Student: An arginine ringed by acidic and aromatic antibody side chains stands out on this target, a DUF3828 domain-containing protein from Siccibacter.

Target: MIRISYLLLLLPTSVMATSGNKEPQQTAVEFNHWYLSQVELNIEPNYTSREMKKYVTTATREKLQRITDQEQQSGDALYDADYFIKSQYVDDDWSEKVTVLSADRDPVCLTVKIAFGAKQAHVVADCMVFENGLWKIESVTNIK

Starting antibody Fv: VH: EVQLQESGAELMKPGASVKISCKATGYDPYPLLIEWIKQRPGHSLEWIGEILIWDGLTYYNEKVKGKVTFTADASSNTAYMQLSSLTSEDSAVYYCARKFNAFDYWGQGTTLTVSS VL: DIELTQSPATLSVTPGDSVSLSCRASQSVSNYLHWYQQKSHESPRLLIKYAKNLQSGIPSRFSGSGSGTDFTLSINSVETEDFGVYFCQQNFDDTDTFGGGTKLDIK

Modelled complex:
Amino acid sequence: MIRISYLLLLLPTSVMATSGNKEPQQTAVEFNHWYLSQVELNIEPNYTSREMKKYVTTATREKLQRITDQEQQSGDALYDADYFIKSQYVDDDWSEKVTVLSADRDPVCLTVKIAFGAKQAHVVADCMVFENGLWKIESVTNIK
Amino acid sequence: EVQLQESGAELMKPGASVKISCKATGYDPYPLLIEWIKQRPGHSLEWIGEILIWDGLTYYNEKVKGKVTFTADASSNTAYMQLSSLTSEDSAVYYCARKFNAFDYWGQGTTLTVSS
Amino acid sequence: DIELTQSPATLSVTPGDSVSLSCRASQSVSNYLHWYQQKSHESPRLLIKYAKNLQSGIPSRFSGSGSGTDFTLSINSVETEDFGVYFCQQNFDDTDTFGGGTKLDIK
């Protein structure tokens, strides 16, 4: 299961050309291209938007909405970095350069490691789960 | 740079069906999320819905449920919109547009005329 | 659906004039409000995204402001190529909607 997924990603155009099916790493790449552009424009996340519903699980959207509501009520910042990108800043080429480094099955989810930028110096891990017929992001951890 | 080319004008009779195409060419790294927009003469723009080309994922304006069907061909980067059971209310220019935050690239429009 | 009300419906000006076009939403759309220009017999063109962010290639005489429910598109020193119809659009909720448009005409 895990080897089939990331083997398809390791082979260039010939393997990709056979796929009419969406792999979980494709969801992660699409989301991060879009989401990084939102952060570049300083747009606050809308957890009820079509894009968020397409890419992020219901549980995580609701959790992040509750945290955002708590921050507004208390006036305190509860996170020191953006939840999805795990950074306080976005470099100029991050939204254009989103690269899958690996996709590995673990007991909880299929973990996709993604690098931002041509230097690939910033890496997050997206925990992908299957919800309502779509691969979606359940959680994000910082790798480096 | 992305360019969107729509299929040519259509003259149709009431009750027929029509399929309009939108082919994306050019390159940027962003997903091909294609939006469909209707503009009747003397009316504003009306959002019909969207399709993500490479997985066929769709979302429709509730007002067009049952009237419109989106499909896509990922190998040719082409989106399709089929309109069924045509009436004179379907006479309009139909645009496709790429969505990346907002509608940043637009097709030239397809004029559909429905007359008896 | 979130209604967008544009005013005025038509605005007649002389080239060189500065103008402001209004878009009001029936409920808050935060800054998820975008502006398009449509010239006669052309497709719409994106001018401004997220209330105030000028799209690449659009002249700096165009600017946008506002948030929540009240938005303004401003054109400093209108040029002859600026005549046409201007639409606002929101994508805050599940259903995108457009305003009715403001036609910018030569006086």

Tutor: That is target R50. All structures and binding effects here are inferred by computation, not observed in experiments. Numbering runs sequentially along each chain and follows no antibody scheme. Each step mutates the baseline, the best design so far.

Student: Does heavy-chain Y30F+Y59H with light-chain Y50L strengthen the hold on the target?

Tutor: No, predicted binding gets far weaker. In the baseline, heavy-chain Y30 rests against target H33 and heavy-chain Y59 against target R50. Light-chain Y50 hydrogen-bonds to target Q38 and lies against Q38, L41 and I43. The variant cannot be placed reliably, and no single mutation can be blamed.

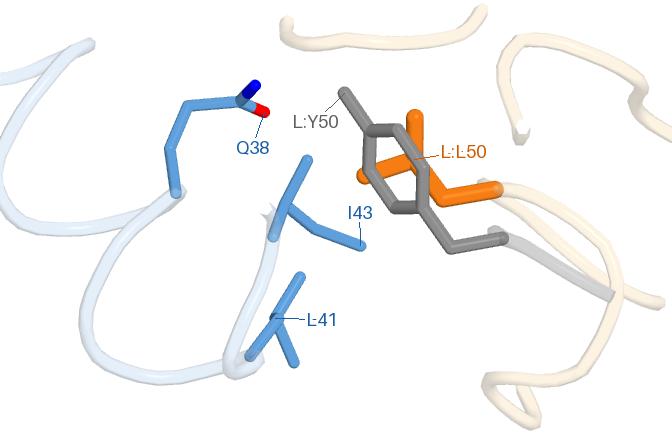
Light-chain Y50L, with the old side chain gray, the new one orange, and target Q38, L41 and I43 blue. In every panel, a dashed line is a polar contact in that particular model; the text goes by what most predictions agree on, which may be fewer bonds.

Student: Summarise the binding consequence of heavy-chain L57V.

Tutor: Predicted binding is essentially unaltered. This CDR-H2 leucine touches target K54 and L134, while valine touches target G20 instead. The trade appears even, and the baseline keeps leucine.

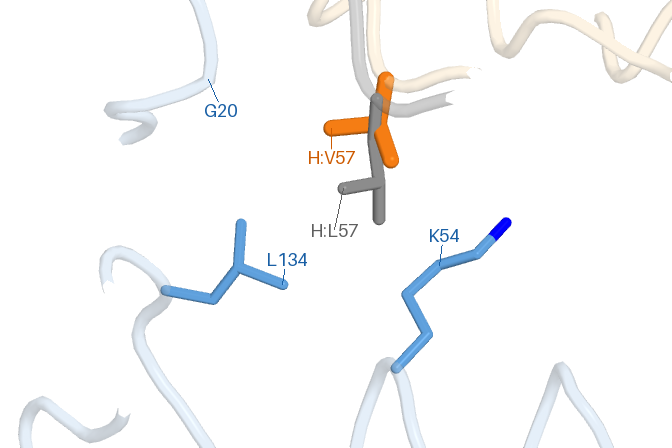
Heavy-chain L57V with target G20, K54 and L134.

Student: Predict the consequence of heavy-chain P29G+W54Y with light-chain Y50R for target engagement.

Tutor: Probably much weaker engagement. Originally, heavy-chain P29 meets target H33, and heavy-chain W54 only grazes target G20 and E30. The light-chain arginine would bring charge beside the hydrophobic target L41 and I43. That could be costly, but with combined mutations and no trustworthy pose, it is conjecture.

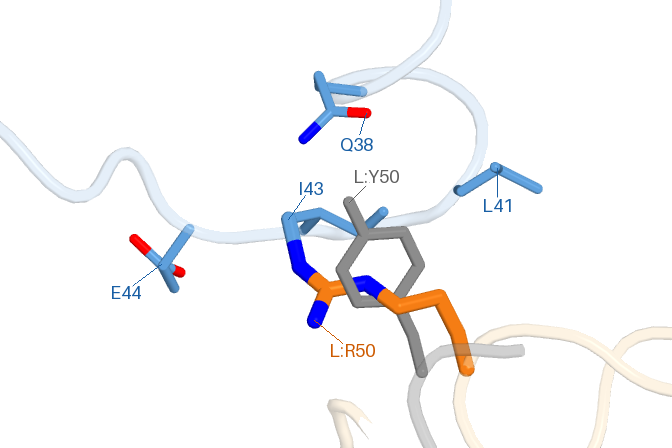
Light-chain Y50R with target Q38, L41, I43 and E44.

Student: Is the heavy-chain N101S version a better binder than the baseline?

Tutor: No, it is predicted to be poorer. This CDR-H3 asparagine hydrogen-bonds to target S37, whereas serine bonds to target Q38. The shorter side chain's new bond apparently does not make up for the old one.

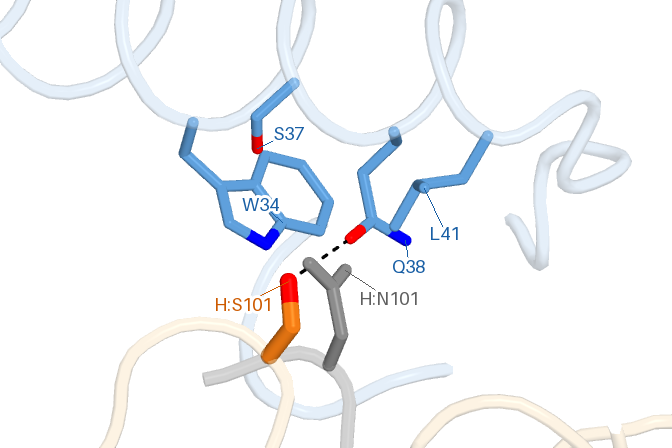
Heavy-chain N101S with target W34, S37, Q38 and L41.

Student: How does heavy-chain K99Y with light-chain Y50V+F92R affect recognition?

Tutor: Modelled recognition suffers badly. Heavy-chain Y99 still touches target E51 but gives up lysine's salt bridge, although it also removes a positive charge near target R50. Light-chain V50 reaches only target I43. Light-chain R92 keeps the backbone hydrogen bond to target N46 without phenylalanine's packing. Elsewhere, heavy-chain F100 leaves target H33, so several losses could contribute.

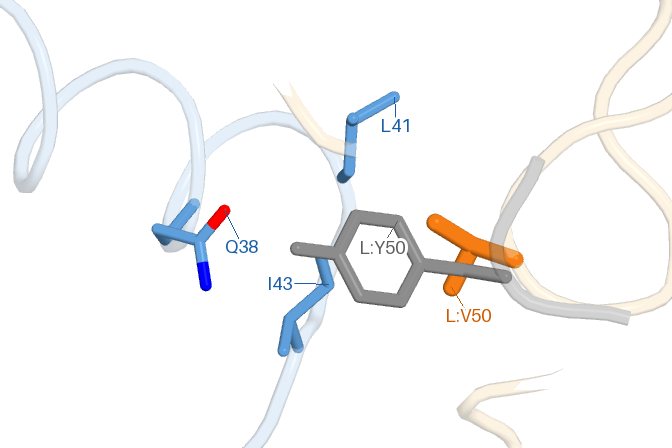
Light-chain Y50V with target Q38, L41 and I43.

Student: Judge light-chain Y32K: does binding drop?

Tutor: Yes, predicted binding drops sharply. This CDR-L1 tyrosine lies against target I43 and N46 and hydrogen-bonds to the backbone of target E44 and N46. With lysine there is no dependable pose, so the contacts cannot say whether losing tyrosine or gaining lysine is responsible.

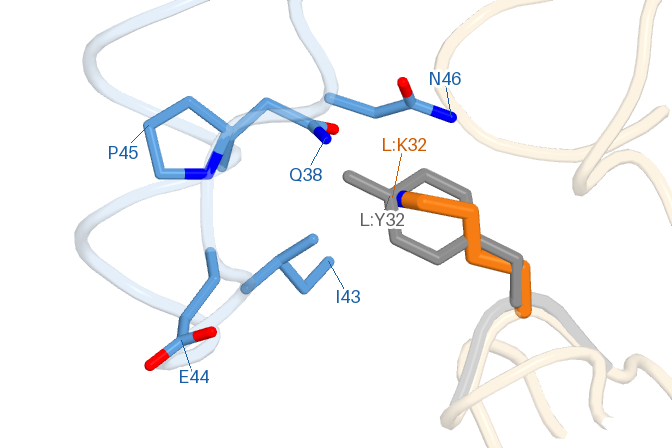
Light-chain Y32K with target Q38, I43, E44, P45 and N46.

Student: Does light-chain Y50M strengthen the hold?

Tutor: No, computed binding gets weaker. Methionine keeps contact with target I43 but loses L41 and the hydrogen bond to Q38. This step isolates the CDR-L2 position and suggests that hydrophobicity is not enough: tyrosine offers both a broad ring and a polar tip.

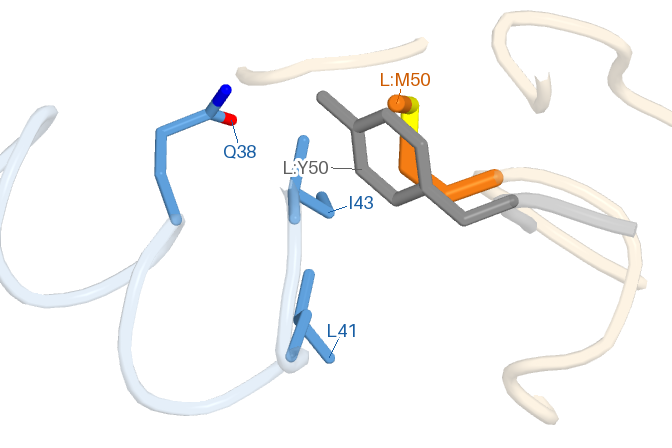
Light-chain Y50M with target Q38, L41 and I43.

Student: Summarise what heavy-chain Y59L does to binding.

Tutor: Predicted binding is reduced. Both side chains touch target R50, so the contacts alone do not explain it. Plausibly, an aromatic ring suits arginine's flat, charged end in a way leucine cannot.

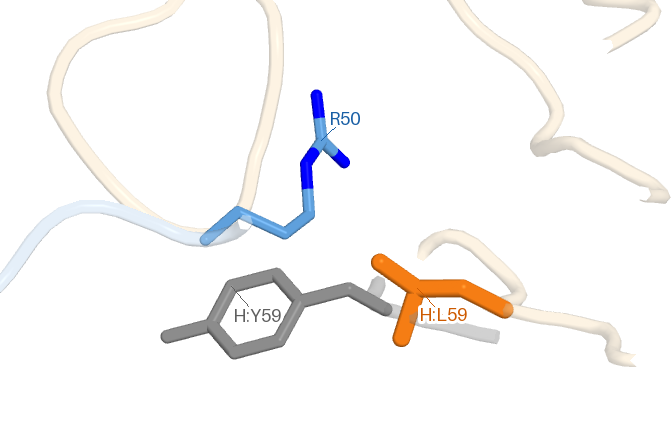
Heavy-chain Y59L with target R50.

Student: Predict engagement for heavy-chain D55E with light-chain Y32F+D94F.

Tutor: Probably far weaker. Heavy-chain D55 starts against target K22, near the like-charged E30. Light-chain F32 lacks tyrosine's hydrogen-bonding hydroxyl, and light-chain F94 cannot make aspartate's salt bridge to target K53. No convincing complex emerges, and the effects cannot be separated.

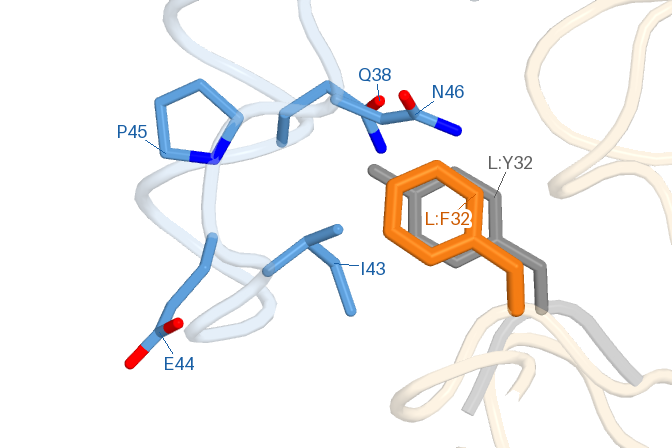
Light-chain Y32F with target Q38, I43, E44, P45 and N46.

Student: Is the light-chain Y32S version a better binder than the baseline?

Tutor: No, they are predicted to be on par, so the starting design stays. Serine makes no lasting target contact. Meanwhile, heavy-chain N101 gains a hydrogen bond to target Q38, and heavy-chain P29 leaves target H33. Since tyrosine's contacts seem dispensable or compensated, the lysine result more likely reflects lysine's own charge or shape.

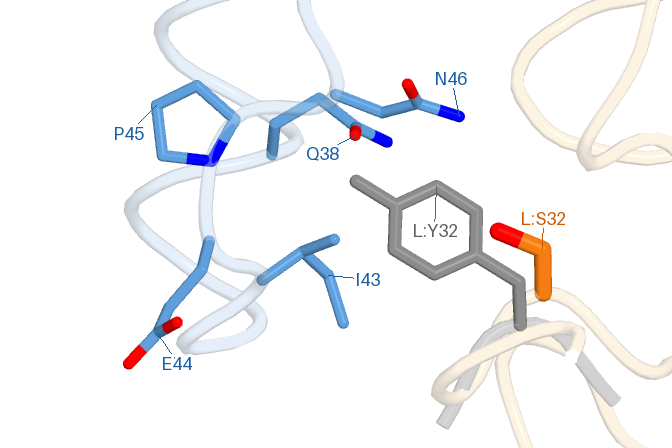
Light-chain Y32S with target Q38, I43, E44, P45 and N46.

Student: I wonder how heavy-chain Y30N+P31Y+E50D affects recognition.

Tutor: Predicted recognition suffers. Heavy-chain N30 and Y31 only brush target H33 and E30, respectively, where their predecessors sit snugly. Heavy-chain D50 retains the salt bridge to target R50 but loses glutamate's packing. A looser fit may be the cause, though no mutation is isolated.

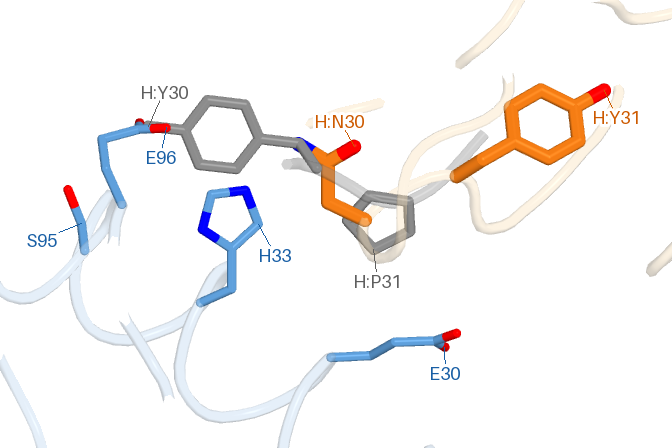
Heavy-chain Y30N+P31Y with target E30, H33, S95 and E96.

Student: Judge heavy-chain N101H: does binding drop?

Tutor: No, predicted binding climbs, and this becomes the baseline. Histidine keeps the hydrogen bond to target S37, adds one to W34, and nestles against W34 and Q38. Elsewhere, heavy-chain Y30 gains a hydrogen bond to target H33 and light-chain Y32 to target Q38, while some packing on target H33 and S37 is lost. Compared with asparagine and serine, a polar ring seems to fill this spot better while still hydrogen-bonding.

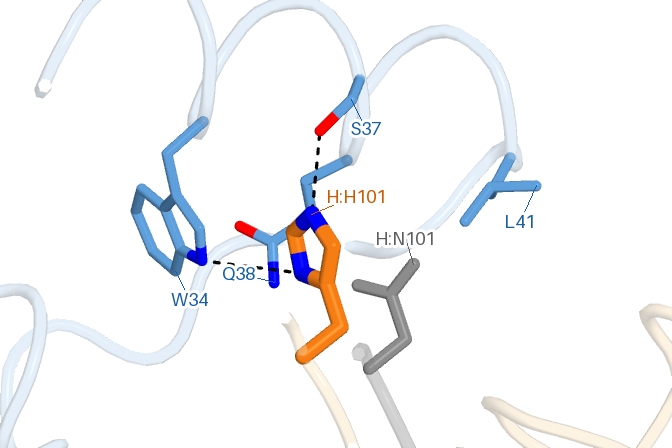
Heavy-chain N101H with target W34, S37, Q38 and L41.

Student: Does heavy-chain P31A+L57V with light-chain N53H strengthen the hold?

Tutor: Yes, it strengthens predicted binding, and all three mutations join the baseline. Light-chain H53 keeps asparagine's contact with target L41 and adds a hydrogen bond to its backbone. Heavy-chain A31 and V57 preserve contacts with target E30 and L134, respectively. Heavy-chain Y30 swaps its hydrogen bond from target H33 to the E96 backbone and also meets target V29. Heavy-chain L57V alone looks neutral in the starting design, but the credit here cannot be assigned.

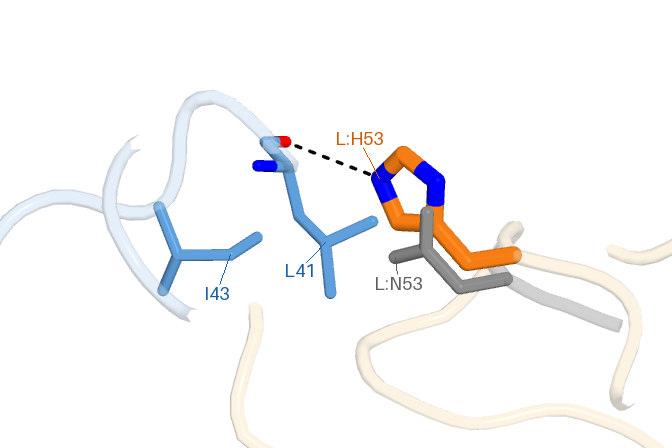
Light-chain N53H with target L41 and I43.

Student: Summarise the binding consequence of heavy-chain L52D with light-chain N31M+K52I.

Tutor: Predicted binding is enhanced, and all three carry forward. Heavy-chain L52 hardly reaches target K22, whereas aspartate forms salt bridges with target K22 and K54, despite the nearby negative E30. Target K54 also exchanges heavy-chain E50 for heavy-chain D55 as a salt-bridge partner. Light-chain M31 settles against target I43, which asparagine only skims, and light-chain position 52 has no stable contact either way. Both charge pairing and hydrophobic contact may help.

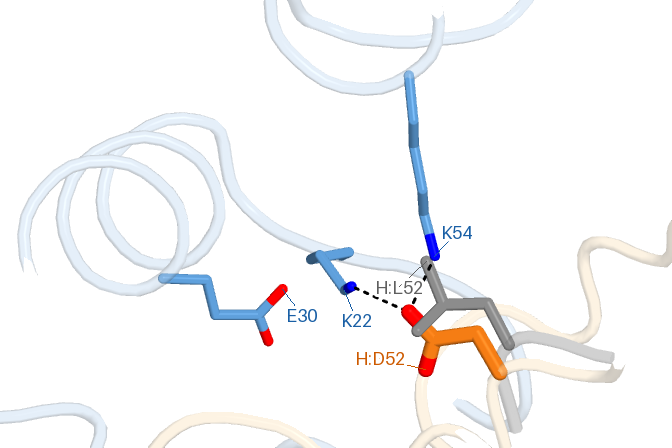
Heavy-chain L52D with target K22, E30 and K54.

Student: Predict the consequence of heavy-chain P29I+Y30Q+H101Q for engagement.

Tutor: Probably far weaker engagement, so the baseline stands. Heavy-chain Q101 loses histidine's hydrogen bonds and merely grazes target S37 and L41. Heavy-chain Q30 leaves target V29, H33 and E96, making a backbone hydrogen bond to target R3 instead. Heavy-chain position 29 has no steady contact before or after. The pose shifts, and heavy-chain E35 loses its salt bridge to target R50. Removing both rings may unseat the antibody.

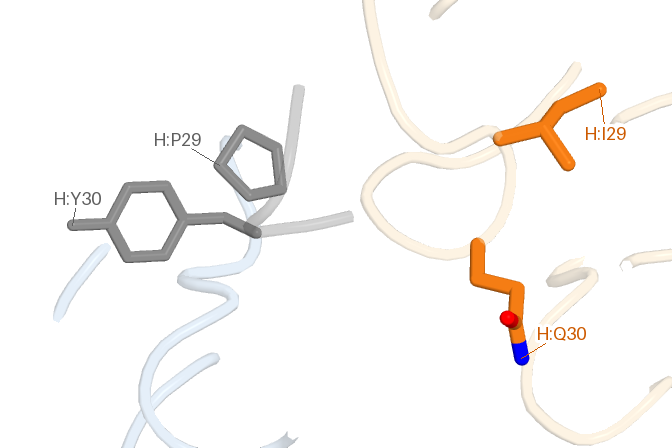
Heavy-chain P29I+Y30Q, with the old binder laid onto the new pose and no target residue near enough to draw.

Student: Which design is best overall?

Tutor: The one carrying heavy-chain P31A+L52D+L57V+N101H and light-chain N31M+K52I+N53H, which is predicted to bind far better than the start.

Its sequence: VH: EVQLQESGAELMKPGASVKISCKATGYDPYALLIEWIKQRPGHSLEWIGEIDIWDGVTYYNEKVKGKVTFTADASSNTAYMQLSSLTSEDSAVYYCARKFHAFDYWGQGTTLTVSS VL: DIELTQSPATLSVTPGDSVSLSCRASQSVSMYLHWYQQKSHESPRLLIKYAIHLQSGIPSRFSGSGSGTDFTLSINSVETEDFGVYFCQQNFDDTDTFGGGTKLDIK

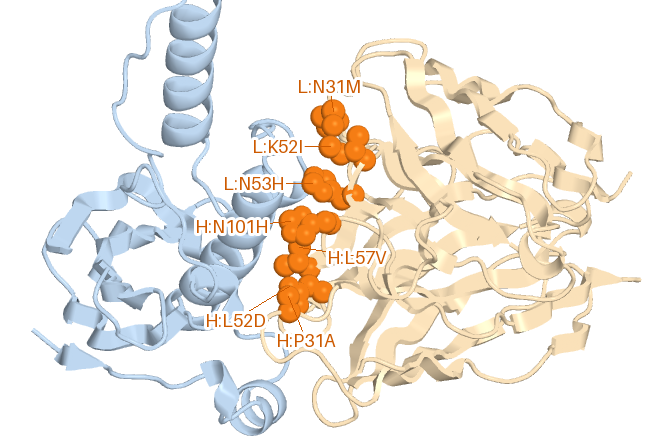
The whole final complex, with the target pale blue, the binder pale orange, and side chains that differ from the start as orange spheres.

Student: What does this target want from a binder?

Tutor: The predictions favor histidine at heavy-chain 101 against target W34, S37 and Q38, tyrosine at light-chain 50 across target Q38, L41 and I43, and tyrosine at heavy-chain 59 beside target R50. Single mutations support each of these.

With less certainty, since the evidence comes from combined mutations or contacts alone, they favor acids facing the target's basic residues: heavy-chain E35 and E50 and light-chain D96 at target R50, heavy-chain D52 and D55 at target K22 and K54, and light-chain D94 at target K53. The same caution applies to the rings of heavy-chain Y30 and F100 on target H33, light-chain H53 on target L41, and light-chain M31 on target I43.

They disfavor serine at heavy-chain 101, nonaromatic replacements at light-chain 50 or heavy-chain 59, and lysine at light-chain 32, even though a small, neutral serine is tolerated there.